How does a binder grip a patch of oily side chains with charges scattered around its edge? That is the problem posed by this site on a bacterial antibiotic biosynthesis monooxygenase, where helices rich in phenylalanine lie beside acidic and basic residues. Our binder is a nanobody. Its structures, and every effect on binding described here, come from computation rather than experiment.

The target: MVIEYIRYRIDASRRDEFERAYAEGSRSLETSSHCLTYEVGRGVEDPESYIVRIEWDSVEGHEQGFRKSPEFGEFFAAVKPFFDDIQEMRHYEAIGPTVA

The starting nanobody: EVQLVESGGGLVQPGGSLRLSCAASGFKSRVGTIAWFRQAPGKEREGVSGISLDDGRTYYADSVKGRFTISSDNAKNTVYLQMNSLRPEDTAVYYCARIYEFNDDEPSPDEVVYWGKGTLVTVSS

A model of the two together, with the target as the first chain:
Amino acid sequence: MVIEYIRYRIDASRRDEFERAYAEGSRSLETSSHCLTYEVGRGVEDPESYIVRIEWDSVEGHEQGFRKSPEFGEFFAAVKPFFDDIQEMRHYEAIGPTVA
Amino acid sequence: EVQLVESGGGLVQPGGSLRLSCAASGFKSRVGTIAWFRQAPGKEREGVSGISLDDGRTYYADSVKGRFTISSDNAKNTVYLQMNSLRPEDTAVYYCARIYEFNDDEPSPDEVVYWGKGTLVTVSS
């Protein structure tokens, strides 16, 4: 299991559009057998800041499974307009107290 | 607006060399990934090479390994593809592209965020 964090900065004028895009994209994540869980947070101190946290079964499951699947095409189409607003997009290994 | 402009294509004899450039503009300050694709007549676009502008990791298709070298000049927002020992089967329109995310795998057209307009490379005896 690995965690992907995608950090965005979204201008306030696009907030509703961004949140709708991820509501739509989340259906694709829910369909994937490789996505274990996901969540999207809006910054409290800075509401233009967003973080997307996705748990994948493995890096291979994300990159070879989900990214090569039809549901990725739908996910990518939904969130593609915001690609240039990404500040960071990386996989992380969980360190305790995480259970397997 | 992000723009990708290729240059350096042309006609070259087998065994010759060309250097393609991909000038990027409108990038936000964050680092991304640029890949080169090519499309020969009657064929599908295929990934040729890619470079992560973040950490410098590179990919090469087996058909070009040892002959092509990808590099970047971040100060100029430009990615280069040095093509040596060119063969007639390298004839194609070459496209640079901004892609979703780099990994050690072949770049896929399905992950392209922005395409360049392409530059023609012809290798002919």
């Amino acid at each position: 299991m690995v965690i992907e964090y995608i950090r965005y900065r979204i201008d306030a004028s696009r907030r509703d559009e961004f949140e709708r895009a991820y509501a739509e994209g989340s259906r694709s994540l829910e369909t994937s057998s490789h996505c274990l869980t996901y969540e999207v947070g809006r910054g409290v101190e800075d509401p233009e800041s967003y973080i997307v946290r996705i748990e994948w079964d493995s890096v291979e499951g994300h990159e070879q499974g989900f990214r090569k699947s039809p549901e990725f095409g739908e996910f990518f189409a939904a969130v593609k307009p915001f690609f240039d607003d990404i500040q960071e997009m990386r996989h992380y290994e969980a360190i305790g107290p995480t259970v397997a | 607006e992000v723009q990708l402009v290729e240059s350096g294509g042309g006609l070259v004899q087998p065994g010759g060399s060309l250097r393609l450039s991909c000038a990027a503009s409108g990038f936000k300050s964050r680092v991304g990934t640029i890949a080169w694709f090519r499309q020969a007549p009657g064929k599908e676009r295929e990934g040729v090479s890619g470079i992560s502008l973040d950490d410098g990791r590179t990919y090469y298709a087996d058909s070009v390994k040892g002959r092509f070298t990808i590099s970047s000049d971040n100060a100029k927002n430009t990615v280069y593809l040095q093509m040596n020992s060119l063969r007639p089967e390298d004839t194609a329109v070459y496209y640079c592209a901004r892609i979703y995310e780099f990994n050690d795998d072949e770049p896929s057209p399905d992950e392209v965020v922005y395409w360049g307009k392409g530059t023609l490379v012809t290798v002919s005896s």

Numbering runs sequentially along each chain, with no antibody scheme. Replacements are always in the binder, and each variant is built on and compared with the running best, initially the starting nanobody.

What does R98L/Y100Q/V113I do in the binder's CDR3 loop? Result: predicted affinity is about the same. Leu98 loses arginine's salt bridge to the target's Asp84, and Gln100 loses tyrosine's packing on the target's Arg67 and Phe72. All three new side chains still touch the target's Phe83, and the binder's Val31 joins them, perhaps compensating.

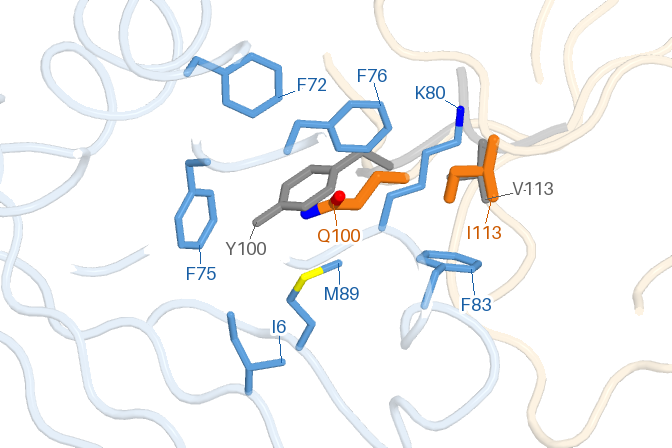
Y100Q/V113I near the target's Phe76, Phe83 and Met89, with old side chains gray, new ones orange and target residues blue. Throughout, dashed lines are the polar contacts of just the one model drawn; the text follows the consensus of the predictions, so the two can differ.

How does Y114D, also in CDR3, fare? Result: computed binding hardly moves. Tyr114 packs against and hydrogen-bonds to the target's Asp84, whereas aspartate makes no lasting contact. A new salt bridge from the binder's Asp55 to the target's Arg90 may offset the loss.

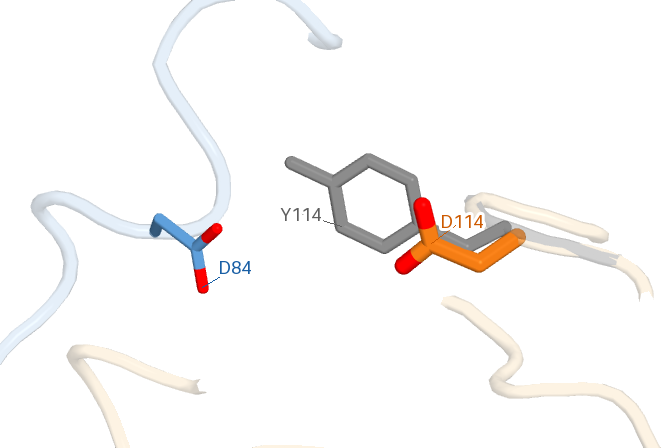
Y114D beside the target's Asp84.

What about D54W/E101T, spanning CDR2 and CDR3? Result: the pair is disfavored by the calculation, which finds no reliable pose. The original Asp54 and Glu101 form salt bridges with the target's Arg90 and Arg67, respectively. Neither replacement is charged, but without a trustworthy structure the cause stays open.

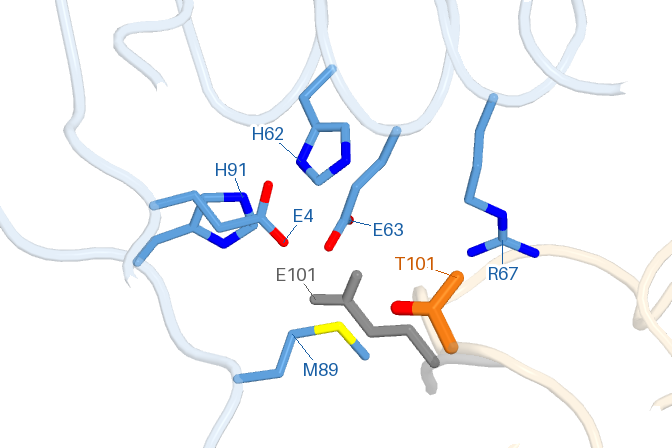
E101T near the target's Glu4, Glu63, Arg67 and Met89.

What happens when R30E reverses a charge in CDR1? Result: predicted affinity is essentially unchanged. Neither side chain keeps hold of the target, which probably explains the indifference.

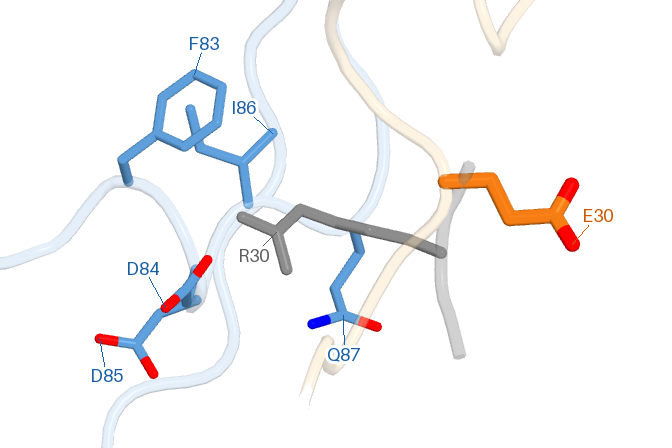
R30E near the target's Asp84, Asp85 and Ile86.

And R30K/D105N? Result: the calculation has no real preference. Lys30 stays out of contact. In CDR3, Asn105 keeps aspartate's hydrogen bond to the target's Gln64 but, being neutral, loses the salt bridge to its Lys68. At the target's Asp84, the binder's Lys28 and Ser29 gain contacts as Tyr114 lets go.

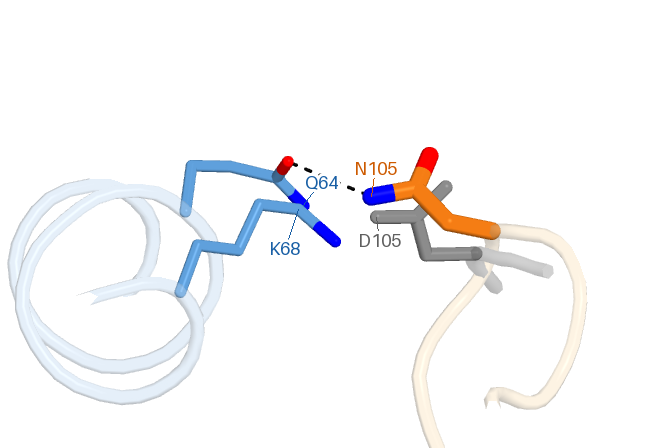
D105N beside the target's Gln64 and Lys68.

Where does R98G/Y114F lead? Result: it is predicted to weaken binding, and the pose is uncertain. The replacements remove groups able to bond to the target's Asp84, along with the arginine's packing on its Phe83. Each position has tolerated another change, so the combined loss, or glycine's flexibility, may be responsible.

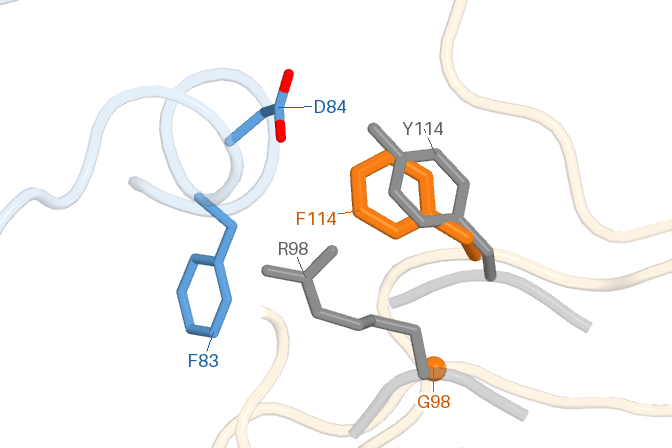
R98G/Y114F beside the target's Phe83 and Asp84.

What comes of R30W/D54W/Y100H? Result: computed binding goes down, with no dependable placement of the nanobody. Histidine offers less nonpolar surface than Tyr100 to the target's phenylalanines, and Trp54 cannot form a salt bridge with its Arg90. D54W recurs among disfavored variants, but never alone.

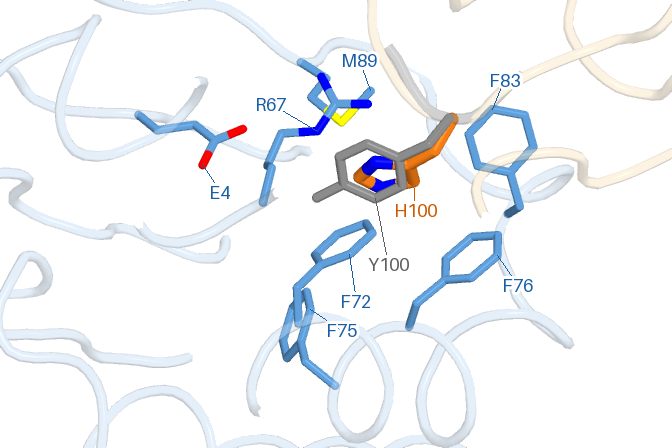
Y100H near the target's Phe72, Phe76, Phe83 and Met89.

What if D105G removes that side chain altogether? Result: predicted affinity holds steady. The links to the target's Gln64 and Lys68 both vanish, suggesting that they add little, perhaps because water competes for such polar groups.

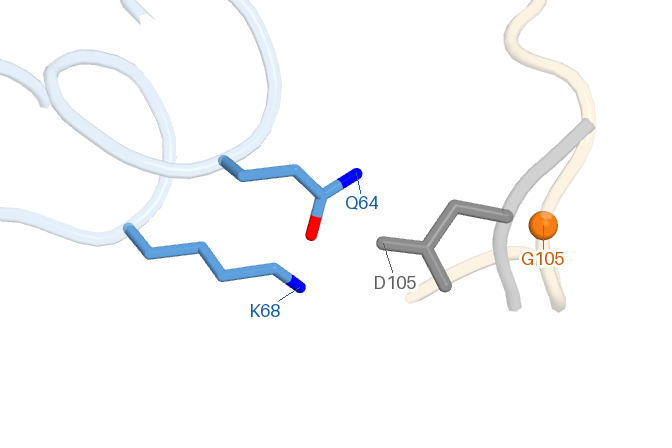
D105G beside the target's Gln64 and Lys68.

How does CDR3 respond to R98K/Y100N/E101D? Result: predicted affinity is lower, and the model cannot settle on a pose. Charges are preserved, but every side chain shortens. Losing the ring of Tyr100, which lies against the target's phenylalanines, could matter, although the earlier variant with glutamine there held level.

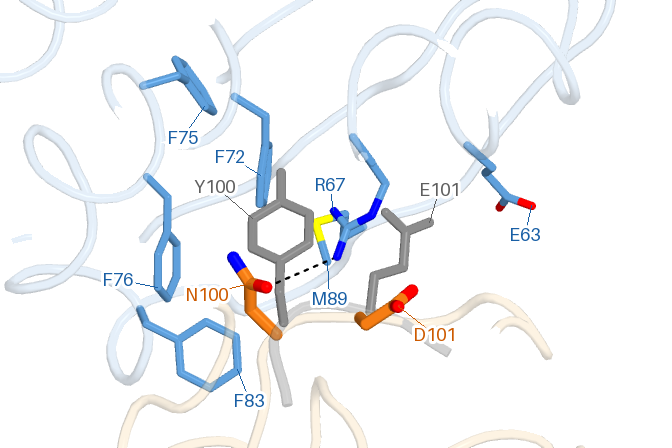
Y100N/E101D near the target's Arg67, Phe76 and Met89.

Does R30W/N103T make a difference? Result: computed binding stays level. Trp30 finds no regular partner, and in CDR3, Thr103 only grazes the target's Glu63, against which asparagine rests. So R30W by itself seems an unlikely cause of the earlier decline.

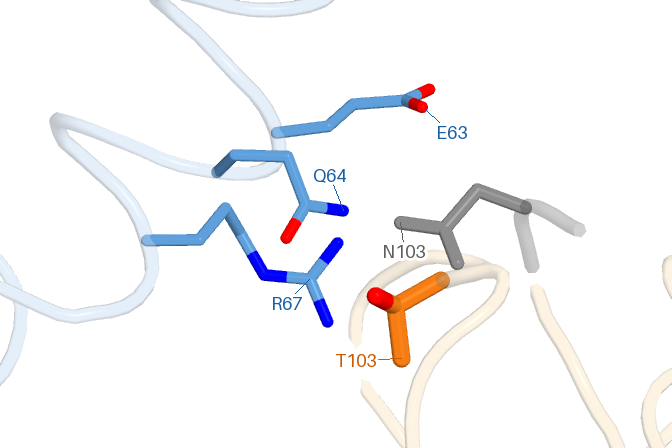
N103T near the target's Glu63, Gln64 and Arg67.

What should we expect from D54E/E101G? Result: the pair is predicted to strengthen binding and becomes the running best. Yet the salt bridges to the target's Arg90 and Arg67 fade to glancing contacts. Glu101 also sits near the target's Glu4 and Glu63, so glycine may relieve repulsion or let the loop settle. Threonine removes that charge too, but its disfavored variant also carries D54W. Neither of the present replacements can be credited alone.

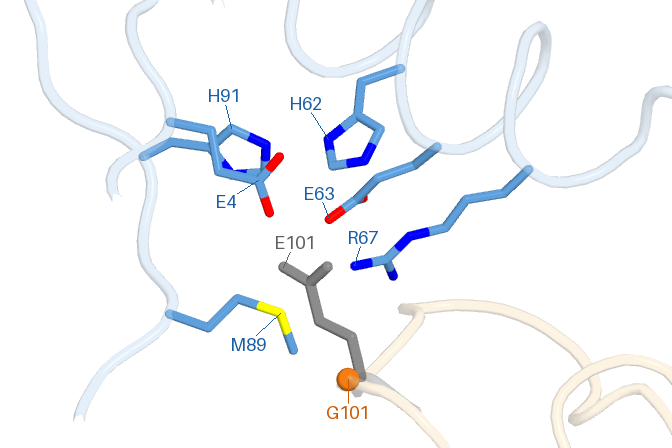
E101G near the target's Glu4, Glu63, Arg67 and Met89.

On this new background, what does I99V/Y100R do? Result: computed binding goes down. Position 99 merely brushes the target's Phe83 either way. Arg100 retains the packing on the target's phenylalanines and gains a salt bridge to its Glu4, but approaches its positive Arg67. That repulsion, with the cost of burying a charge, plausibly outweighs the gain.

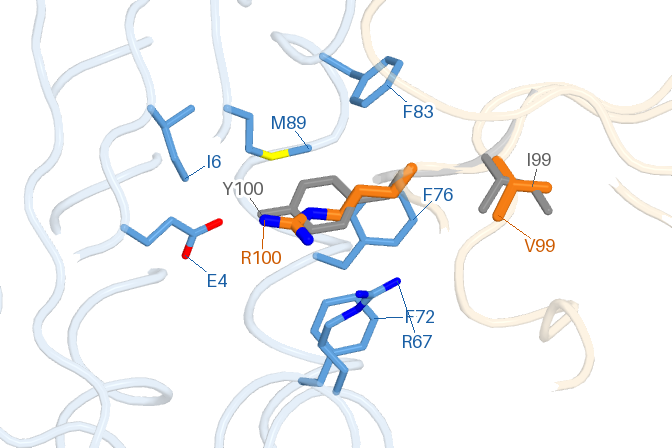
I99V/Y100R near the target's Glu4, Arg67 and Phe83.

What follows when V31A shortens a CDR1 side chain? Result: predicted affinity barely shifts. In the running best, valine touches the target's Ile86, Glu88 and Met89. Alanine keeps only Ile86, so the longer reach appears dispensable.

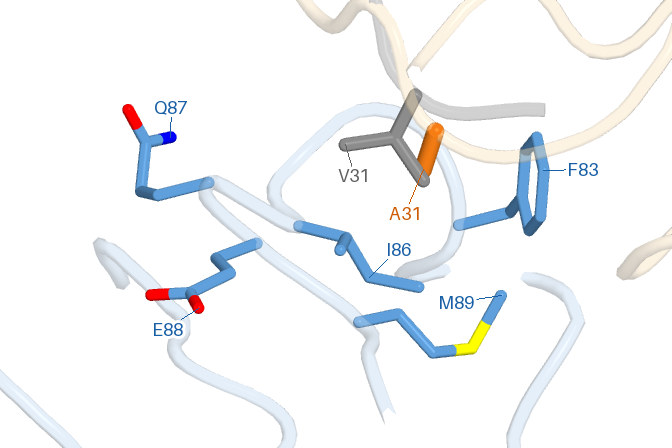
V31A beside the target's Ile86, Glu88 and Met89.

How about Y100W? Result: predicted affinity is higher, and this becomes the running best. Tryptophan keeps tyrosine's contacts with the target's Arg67, Phe72, Phe76, Phe83 and Met89, and extends to its Phe75, Val79 and Ile86. A backbone hydrogen bond to the target's Arg67 also appears. The broad, uncharged indole ring probably fills this oily hollow more completely, and here the gain belongs to a single replacement.

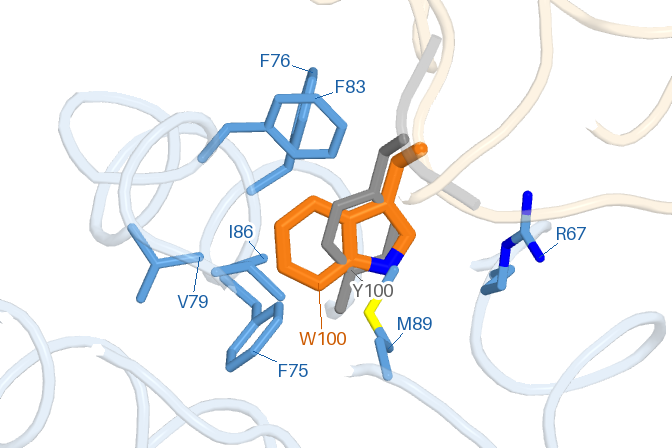
Y100W among the target's Phe75, Phe76, Val79, Phe83, Ile86 and Met89.

What do we get from K28R/V31A/I34T in CDR1? Result: the trio is favored by the calculation and is carried forward. Lys28 forms a salt bridge with the target's Asp85, while Arg28 pairs with both its Asp84 and Asp85. The binder's Ser29 also engages the target's Asp84, as some polar contacts elsewhere lapse. Ala31 retains packing on the target's Phe83 and Ile86, and position 34 stays out of contact. Arginine's forked, positive tip suits neighboring acids, but its contribution is not isolated.

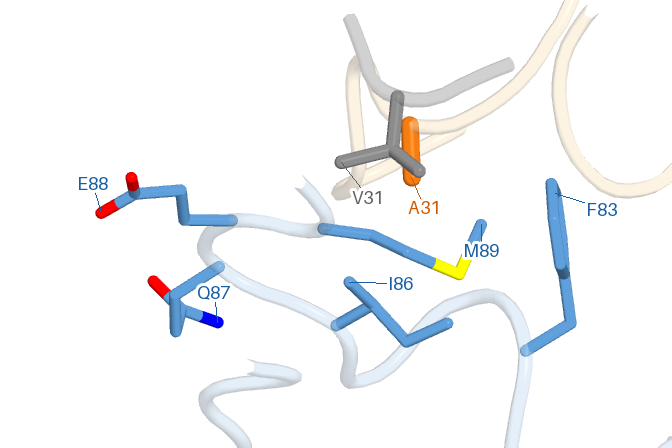
V31A near the target's Phe83, Ile86, Glu88 and Met89.

What is the effect of W100Q/D105S? Result: computed binding goes down sharply. Of tryptophan's packing partners on the target, glutamine keeps only Phe76 and Phe83. Ser105 trades the salt bridge to the target's Lys68 for a hydrogen bond. Since even glycine is tolerated at 105, the lost indole is the likelier cause. The earlier glutamine variant replaces only a tyrosine, and has other changes besides.

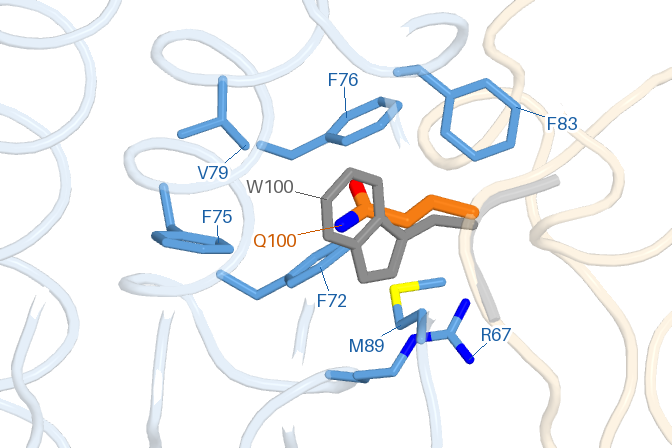
W100Q near the target's Phe72, Phe75, Phe76, Val79 and Phe83.

What happens with G32W in CDR1? Result: predicted affinity is much lower. Glycine scarcely meets the target, whereas tryptophan packs on its Phe83 and Asp84 and hydrogen-bonds to the latter. However, the binder's Ala31 and Arg98 lose the target's Phe83, and Trp100 loses its contact with the target's Val79. The added bulk seems to pry neighboring contacts apart.

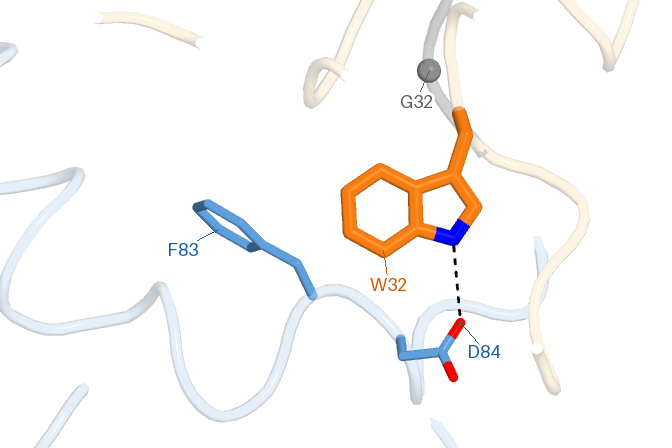
G32W beside the target's Phe83 and Asp84.

How does the same loop take S29N? Result: the calculation rates it about equal. Serine hydrogen-bonds to the backbone of the target's Ile86. Asparagine does too, and also reaches the backbone of the target's Phe83 and Asp84. Meanwhile the binder's Arg28 loses its bonds to that Asp84, so the changes may cancel.

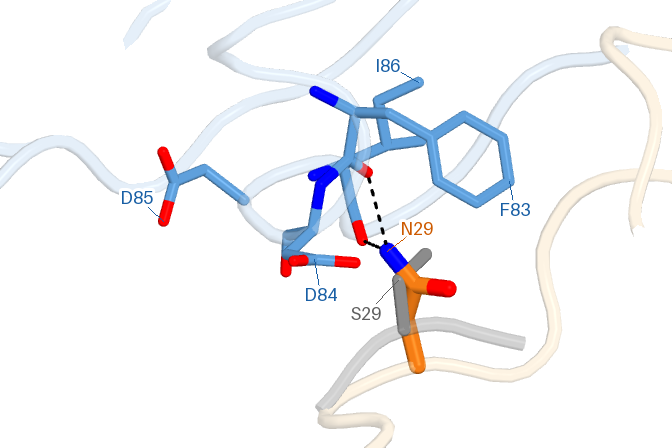
S29N near the target's Phe83, Asp84 and Ile86.

And S29A? Result: it is predicted to weaken binding. Without the hydroxyl, the hydrogen bond to the target's Ile86 backbone disappears, and the hold on its Asp84 slackens. Together with the asparagine variant, this suggests that position 29 needs a hydrogen-bonding side chain.

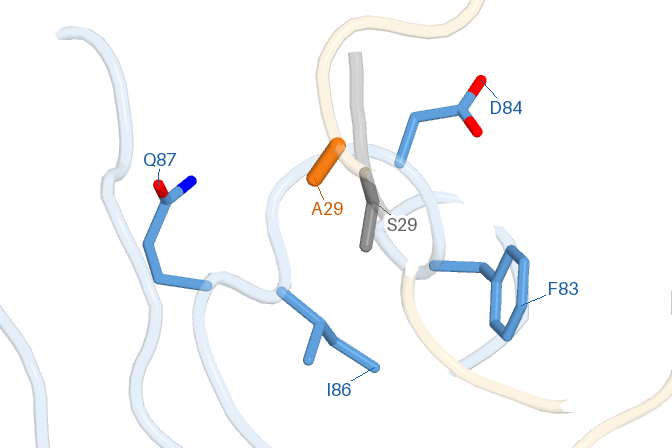
S29A near the target's Asp84, Ile86 and Gln87.

The best design overall carries K28R/V31A/I34T/D54E/Y100W/E101G. Its predicted affinity is far higher than that of the start, and its interface is modelled with confidence.

Its sequence: EVQLVESGGGLVQPGGSLRLSCAASGFRSRAGTTAWFRQAPGKEREGVSGISLEDGRTYYADSVKGRFTISSDNAKNTVYLQMNSLRPEDTAVYYCARIWGFNDDEPSPDEVVYWGKGTLVTVSS

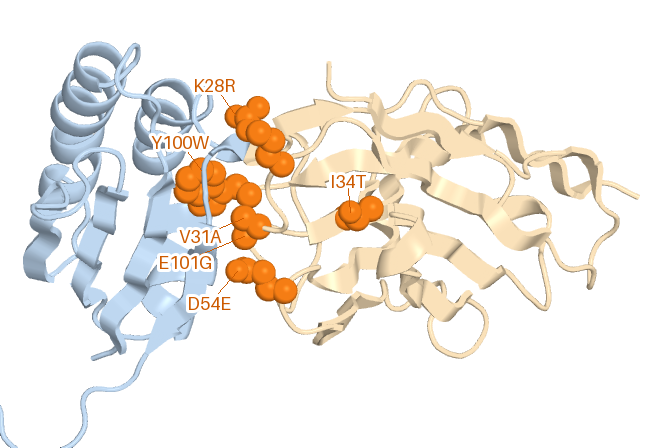
The whole final complex, with the target pale blue, the binder pale orange and side chains that differ from the start as orange spheres.

So what does this target want? The predictions favor a large, uncharged aromatic, tryptophan, at binder position 100, filling the hollow lined by the target's phenylalanines, Val79, Ile86 and Met89. The binder's Ala31, Arg98 and Val113 add packing around the target's Phe83. In CDR1, the predictions favor a small hydrogen-bonding side chain at 29 and, less certainly, arginine at 28 facing the target's Asp84 and Asp85. Glycine at 101 with glutamate at 54 is favored as a pair.

In the final model, the binder's Asp55, Asp105 and Glu111 meet the target's Arg90, Lys68 and Arg67, respectively, although 105, like 30, appears permissive. The calculations advise against bulk at 32, alanine at 29, and a positive or smaller polar side chain in place of Trp100.